Editing a nanobody against a Streptomyces niveus cupin protein

The starting design was a nanobody modelled against a cupin domain-containing protein from Streptomyces niveus, on a site made mostly of loops. All structures and binding outcomes here come from computer predictions, not measurements.

Target sequence: MTDTLITGTGRFRITSLRSLHDEFEGLRKGTEGIGHHPGIAVYPVLWSSPRDGSPATPKEAFVHFAAGSRYPVLDRHDHSGEILIVVDGELDDGVRIHRPGTLIYSPRGSSHRPGSRQGCLVYIFFPDL

Starting nanobody: QVQLQESGGGLVQAGGSLRLSCAASGSDEEILVEGWYRQAPGKQRELVAHSFSNGGTNYADSVKGRFTISRDNAKNTVYLQMNSLKPEDTAVYYCNAEAISRSNRLYRYWGQGTQVTVSS

In silico complex, binder last:
Amino acid sequence: MTDTLITGTGRFRITSLRSLHDEFEGLRKGTEGIGHHPGIAVYPVLWSSPRDGSPATPKEAFVHFAAGSRYPVLDRHDHSGEILIVVDGELDDGVRIHRPGTLIYSPRGSSHRPGSRQGCLVYIFFPDL
Amino acid sequence: QVQLQESGGGLVQAGGSLRLSCAASGSDEEILVEGWYRQAPGKQRELVAHSFSNGGTNYADSVKGRFTISRDNAKNTVYLQMNSLKPEDTAVYYCNAEAISRSNRLYRYWGQGTQVTVSS
């Protein structure tokens, strides 16, 4: 385990595509992804810490899309905007194909149906969680 | 919301065995992962074992070959069979679950913890 996410007060998150890919490979060796939709697996890396006693939800995660996978319903961003980085492969967001290194900010209240024809790895972050 | 209740902790001599149970109850959320973490005094909480709804399992290196996680889906209960216990296994053991809501949100839940003490 080589990378630590730097979040919170007074620190910047500094990373690279290589570092994100290496972090995912380390995670994948130690655990399986959480799958609710066929071909799509979520790997949480940081859980929220709600002050109101609500259960924690992923604040940061990797999402792996197998080749040919797509969310079967709209993925909605009701509680926070989403920052998504394409780490490897290509993401099809229903409008465009995004290559590694693309950062996509999806505002709170937005929705999408992401998928990948050839497979991809993305990293997501919810700043308002 | 999911509610988790552990049982089966206690005092055991080194080399002995214990079986922990975790009963899940509560909301309509679908549980995708169930597992056990432990926390010894002065240490960070660490993963012991996960059981995934697809049948996969994952174990910390320190417990492989000695601990076995299993599930009884009819009872919504996960078990941790702990064999060949060592004093370094002494900790509070926490059941956890990760469940998905109808709105496609993943949530993490914890039990209250159960003490396991392994005497030399």

Numbering runs sequentially along each chain, with no antibody scheme. The binder's CDR1 lay against target I34 and H36, and CDR2 met target G30 and E32. CDR3 covered target W47 and P55 through P58, reaching H36, H37 and H79 as well. Every edit below is in the binder, and each variant was built on and compared with the baseline, the best design up to that point.

1. The first variant made F52→Y and G56→S in CDR2, and E98→Q in CDR3. F52 had rested on target E32, G56 had grazed it, and E98 had lain against target W47. Predicted affinity rose, and this became the baseline. Y52 hydrogen-bonded to the target's E32 backbone, S56 also bonded to E32, and both Y52 and Q98 reached target I34. The added hydroxyls plausibly suited this acidic loop, though no edit was tested alone.

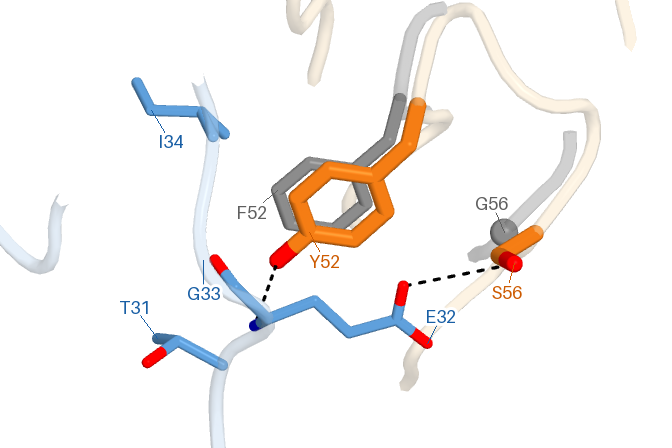
F52→Y and G56→S beside target E32 and I34, with old side chains gray, new ones orange and target residues blue. In every panel, a dashed line is a polar contact in that particular model; the text counts only contacts that most of the models share.

2. L106→G, R108→P and Y109→T all changed CDR3. L106 had nestled among target I34, W47 and P58, R108 had touched target W47 and paired backbones with A56, and Y109 had covered target P55. Predicted affinity fell sharply, and no reliable pose emerged. Glycine removes the hydrophobic side chain and proline lacks a backbone NH, so either could have undone this patch.

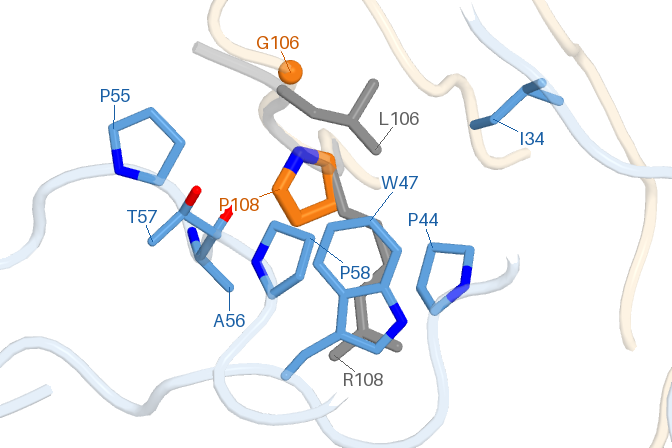
L106→G and R108→P overlaid on the baseline pose near target I34, W47, A56 and P58.

3. Next came E29→F in CDR1, S56→R and R108→A. E29 had no stable contact, S56 had bonded to target E32, and R108 had met target W47 and A56. The modelled interface deteriorated. R56 formed a salt bridge with target E32 and A108 kept its predecessor's contacts, but binder R105 lost target H79 and binder N104 lost its bond to target H37. Those losses may have outweighed the new charge pair.

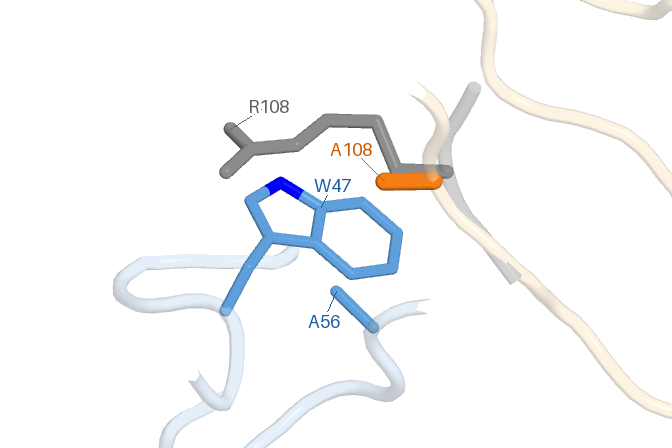
R108→A beside target W47 and A56.

4. Y52→H, N54→W and R108→H were combined. Y52 had engaged target E32 and I34, N54 had only brushed E32, and R108 had lain along target W47 and A56. Predicted affinity was far lower, with no trustworthy placement. Tryptophan may have crowded the target's E32 loop, or histidine may have replaced tyrosine poorly.

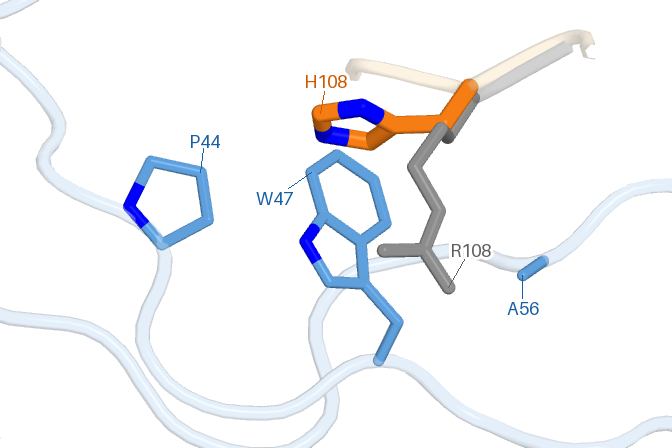
R108→H superimposed on the baseline pose near target P44, W47 and A56.

5. N54→S replaced a residue skimming target E32, while N104→G removed a CDR3 side chain hydrogen-bonded to target H36 and H37. Predicted affinity was higher, and both edits joined the baseline. S54 bonded to target E32, binder Y52 picked up target T31, and G104 barely reached target H36. The asparagine's bonds were evidently dispensable; the gain could reflect serine's fit, glycine's backbone freedom, or both.

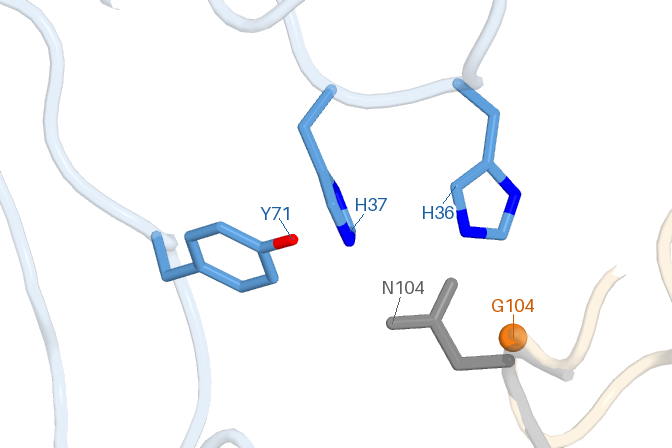
N104→G near target H36, H37 and Y71.

6. Y52→L was paired with R105→I. Y52 had spanned target T31, E32 and I34, while R105 had leaned on target T57 and H79, hydrogen-bonding to the latter. The pair was predicted to weaken binding greatly. L52 touched only target E32, I105 hardly met target T57, and binder L106 lost its backbone bond to T57. Both replacements probably lacked the necessary reach and polar groups.

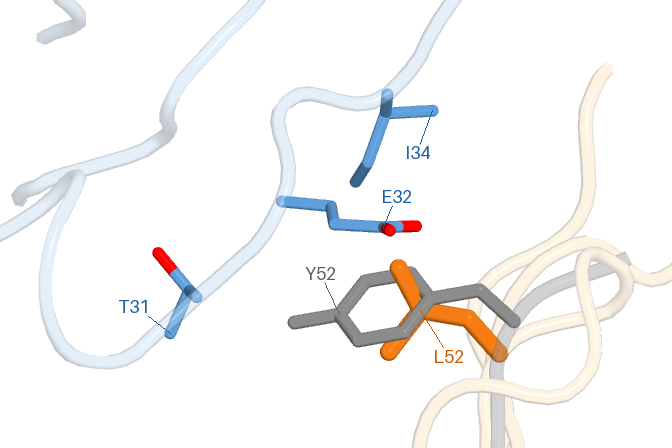
Y52→L beside target T31, E32 and I34.

7. S54→P and R105→L changed residues that had hydrogen-bonded to target E32 and H79, respectively. Predicted affinity dropped steeply, and the model found no dependable pose. Neither new side chain can hydrogen-bond, and proline may also have distorted CDR2.

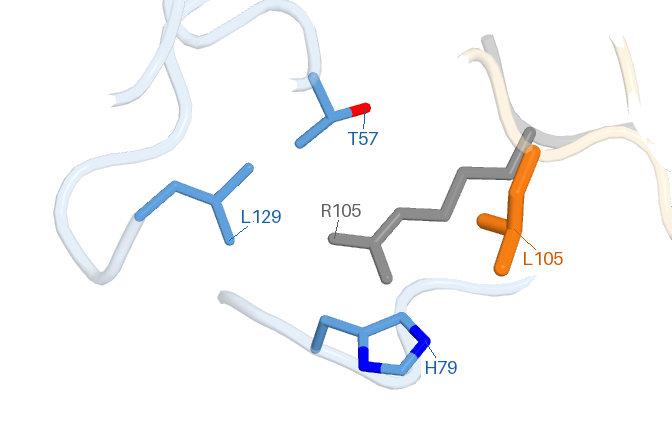
R105→L overlaid on the baseline pose near target T57, H79 and L129.

8. This variant carried R105→T, L106→S and Y109→K. The original residues had contacted target T57 and H79, the I34/W47/P58 patch, and P55, respectively. The modelled interface deteriorated badly, leaving the pose uncertain. A likely cause was the loss of packing surface, since serine is too small and polar to cover a hydrophobic patch as leucine does.

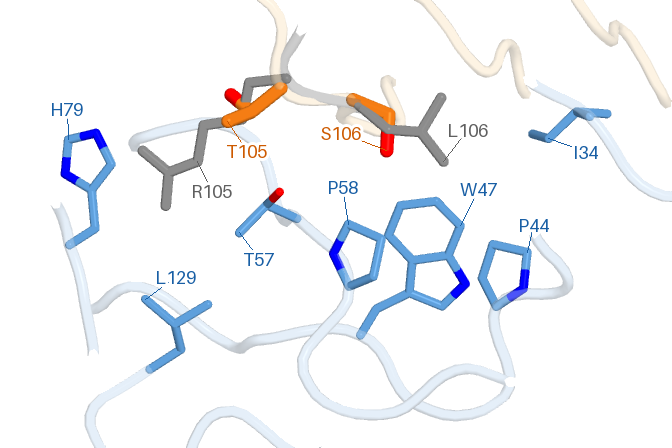
L106→S and R105→T placed on the baseline pose near target I34, W47, P58 and H79.

9. L32→P in CDR1 accompanied S54→D and N58→F in CDR2. L32 had rested on target I34 and G35, S54 had bonded to target E32, and N58 to the target's G30 backbone. Predicted affinity was much lower, without a convincing pose. Aspartate could have repelled the target's E32, and proline could have bent CDR1, but their effects cannot be separated.

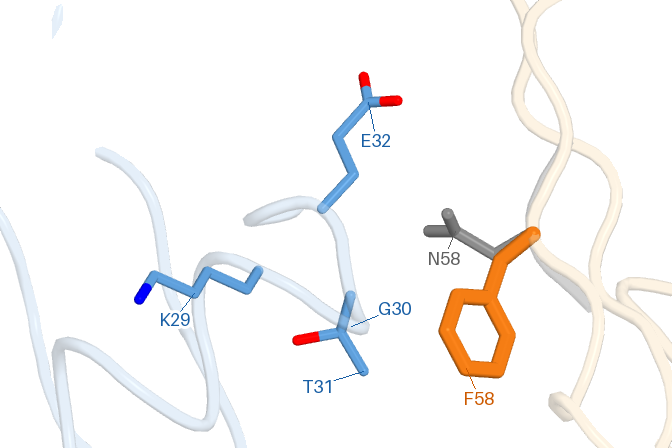
N58→F overlaid on the baseline pose near target K29, G30, T31 and E32.

10. N58→L and R105→Y replaced the binder's hydrogen-bonding partners for target G30 and H79. Predicted affinity was essentially unchanged, so the baseline stayed. L58 settled against target T31, while Y105 lay on target H79 and bonded to D78. Like arginine, tyrosine offers a long, flat group with a polar end, which may explain its acceptance here.

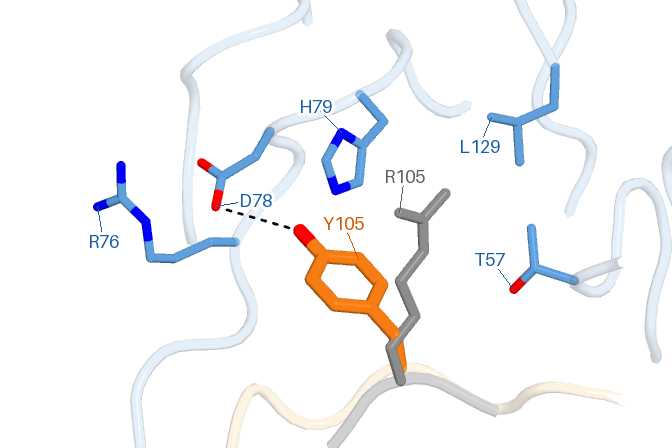
R105→Y near target T57, D78 and H79.

11. L32→I, I100→V and Y107→F were all conservative edits. L32 had touched target I34 and G35, I100 target H36, and Y107 target P55 and T57. Predicted affinity fell. I32 lost target G35, but V100 and F107 kept the same partners. Small changes in fit may have added up, though the contacts explain little.

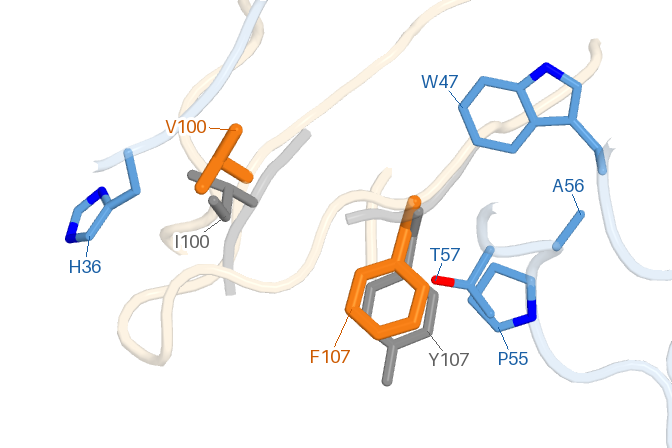
Y107→F and I100→V near target H36, P55 and T57.

12. Y52→R, L106→I and Y107→F came together. Y52 had covered target T31, E32 and I34, L106 target I34, W47 and P58, and Y107 target P55 and T57. The combination was predicted to weaken binding severely. R52 formed a salt bridge with target E32, and I106 added target H36 and V42. However, position 52 and binder V33 both lost target I34, and binder S56 lost its bond to E32. Arginine may have disrupted the arrangement around that loop.

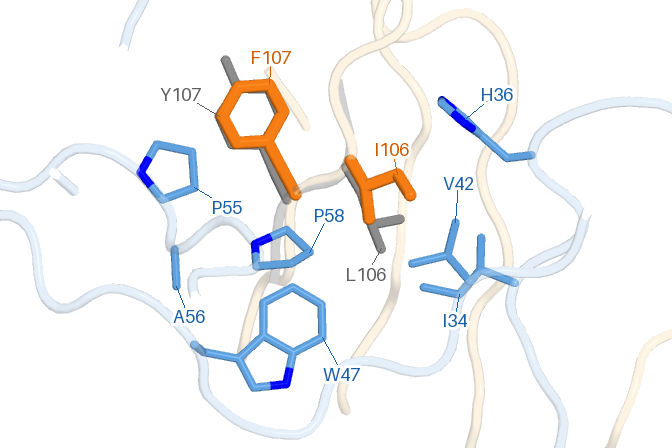
L106→I and Y107→F among target I34, H36, V42, W47, P55 and P58.

13. S56→G, R105→P and Y107→Q altered residues that had met target E32, T57/H79 and P55/T57, respectively. Predicted affinity plunged, and no credible pose remained. The edits removed a hydroxyl and an aromatic ring, while proline may have strained CDR3 right beside binder L106.

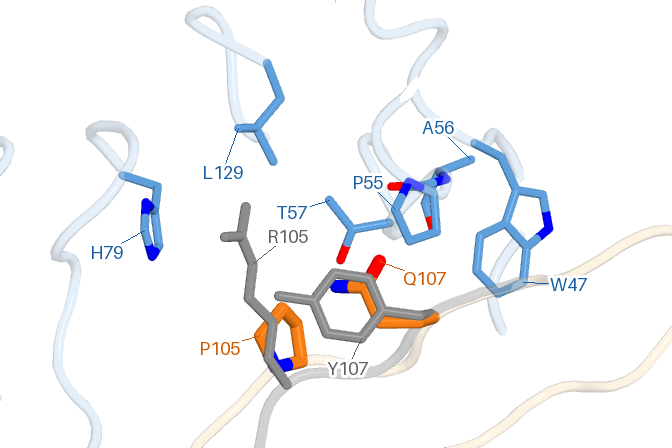
R105→P and Y107→Q superimposed on the baseline pose near target P55, T57 and H79.

14. L106→M and R108→Y changed the CDR3 residues sharing target W47, which had also made backbone bonds to target T57 and A56, respectively. The modelled interface deteriorated drastically, with no reliable pose. Methionine is still hydrophobic, so the patch may need leucine's shape, or a ring at 108 may fit poorly.

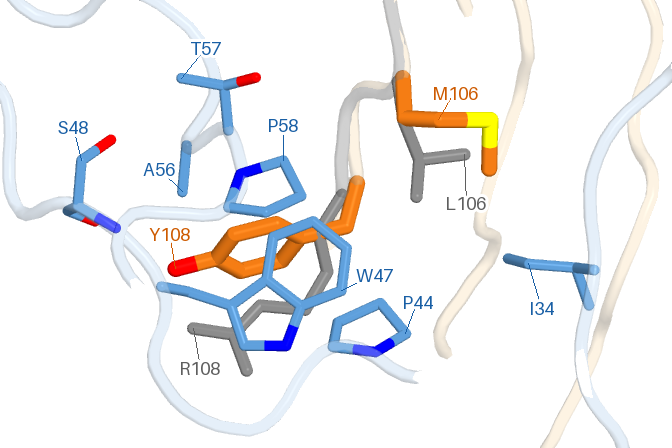
L106→M and R108→Y overlaid on the baseline pose near target I34, W47, A56 and P58.

15. R105→Q and Y109→I replaced the residue on target T57 and H79 and the ring on target P55. Predicted affinity was lower. Q105 kept target T57 but missed H79, I109 scarcely touched target P55, and binder L106 and Y107 lost contacts with target T57. The shorter side chains seemingly loosened CDR3's hold.

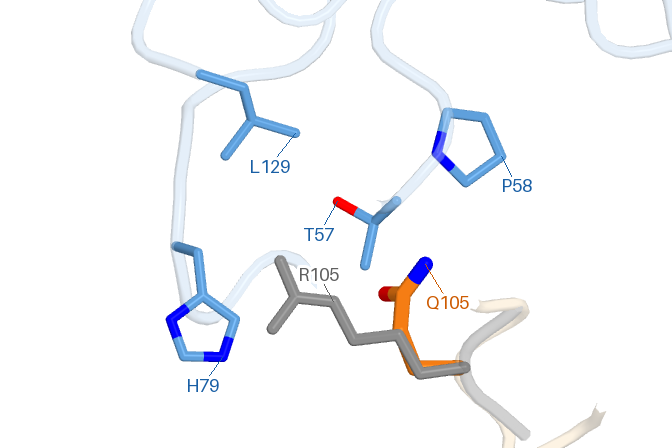
R105→Q near target T57, P58 and H79.

16. Y52→H and I100→T altered the residues covering target T31/E32/I34 and H36, respectively. Predicted affinity fell a long way. H52 touched only target E32, T100 just grazed target H36, and binder R105 lost target H79. Smaller, more polar side chains probably left the target's loop poorly covered.

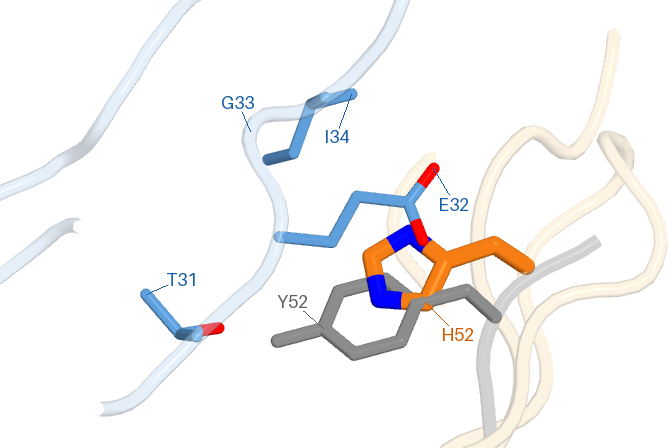
Y52→H beside target T31, E32 and I34.

17. S56→G, Y107→F and R108→W changed residues contacting target E32, P55/T57 and W47/A56, respectively. Predicted affinity was far lower, and the pose was unresolved. Histidine and tyrosine at 108 had accompanied similar outcomes, hinting that rings crowd this spot, although the lost hydroxyls could also have mattered.

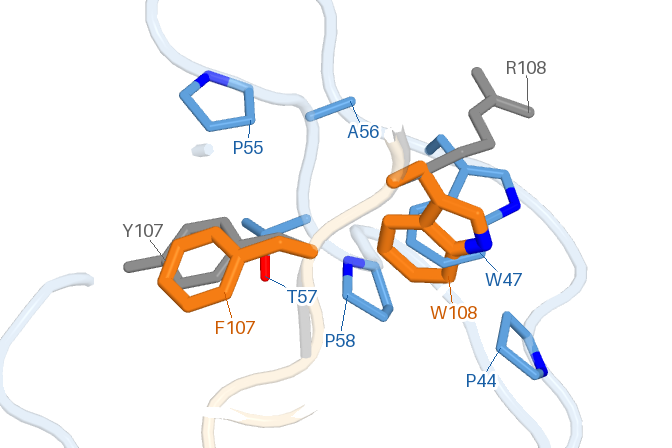
R108→W and Y107→F placed on the baseline pose near target W47, P55, A56 and T57.

The best design overall was variant 5, carrying F52→Y, N54→S, G56→S, E98→Q and N104→G. Its predicted affinity was much higher than the starting design's, and its interface was modelled with confidence.

Final nanobody: QVQLQESGGGLVQAGGSLRLSCAASGSDEEILVEGWYRQAPGKQRELVAHSYSSGSTNYADSVKGRFTISRDNAKNTVYLQMNSLKPEDTAVYYCNAQAISRSGRLYRYWGQGTQVTVSS

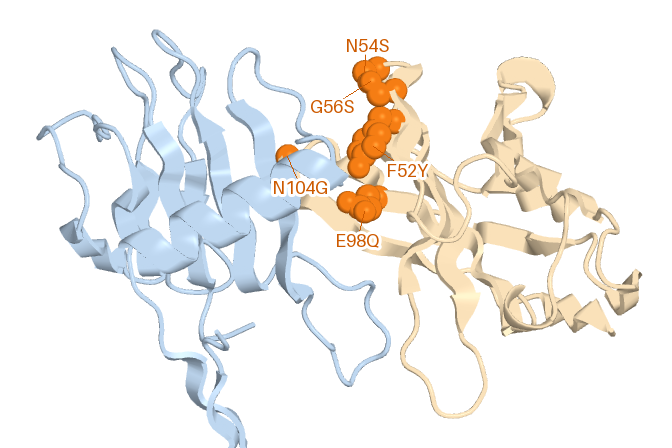
The final complex, with the target pale blue, the binder pale orange and side chains that differ from the start as orange spheres.

Because edits always came in groups, the preferences at individual positions are inferences. Around target E32, the predictions favor neutral hydrogen-bond donors: tyrosine at binder 52, which also reaches target I34, and serines at 54 and 56. Arginine at 52 or 56 made a salt bridge without improving the design.

Across target I34, H36, W47 and P58, they favor hydrophobic packing from binder L32, V33, I100 and L106, with neutral Q98 alongside. Target P55 appears to suit the tyrosines at binder 107 and 109, and target H79 a long, flat, polar side chain at 105, arginine or possibly tyrosine. Binder 104 needs no side chain. The predictions favor preserving CDR3's backbone bonds to target A56 and T57, and avoiding prolines at these loop contacts, rings at 108, an acid at 54, and smaller replacements at 52, 105 and 106.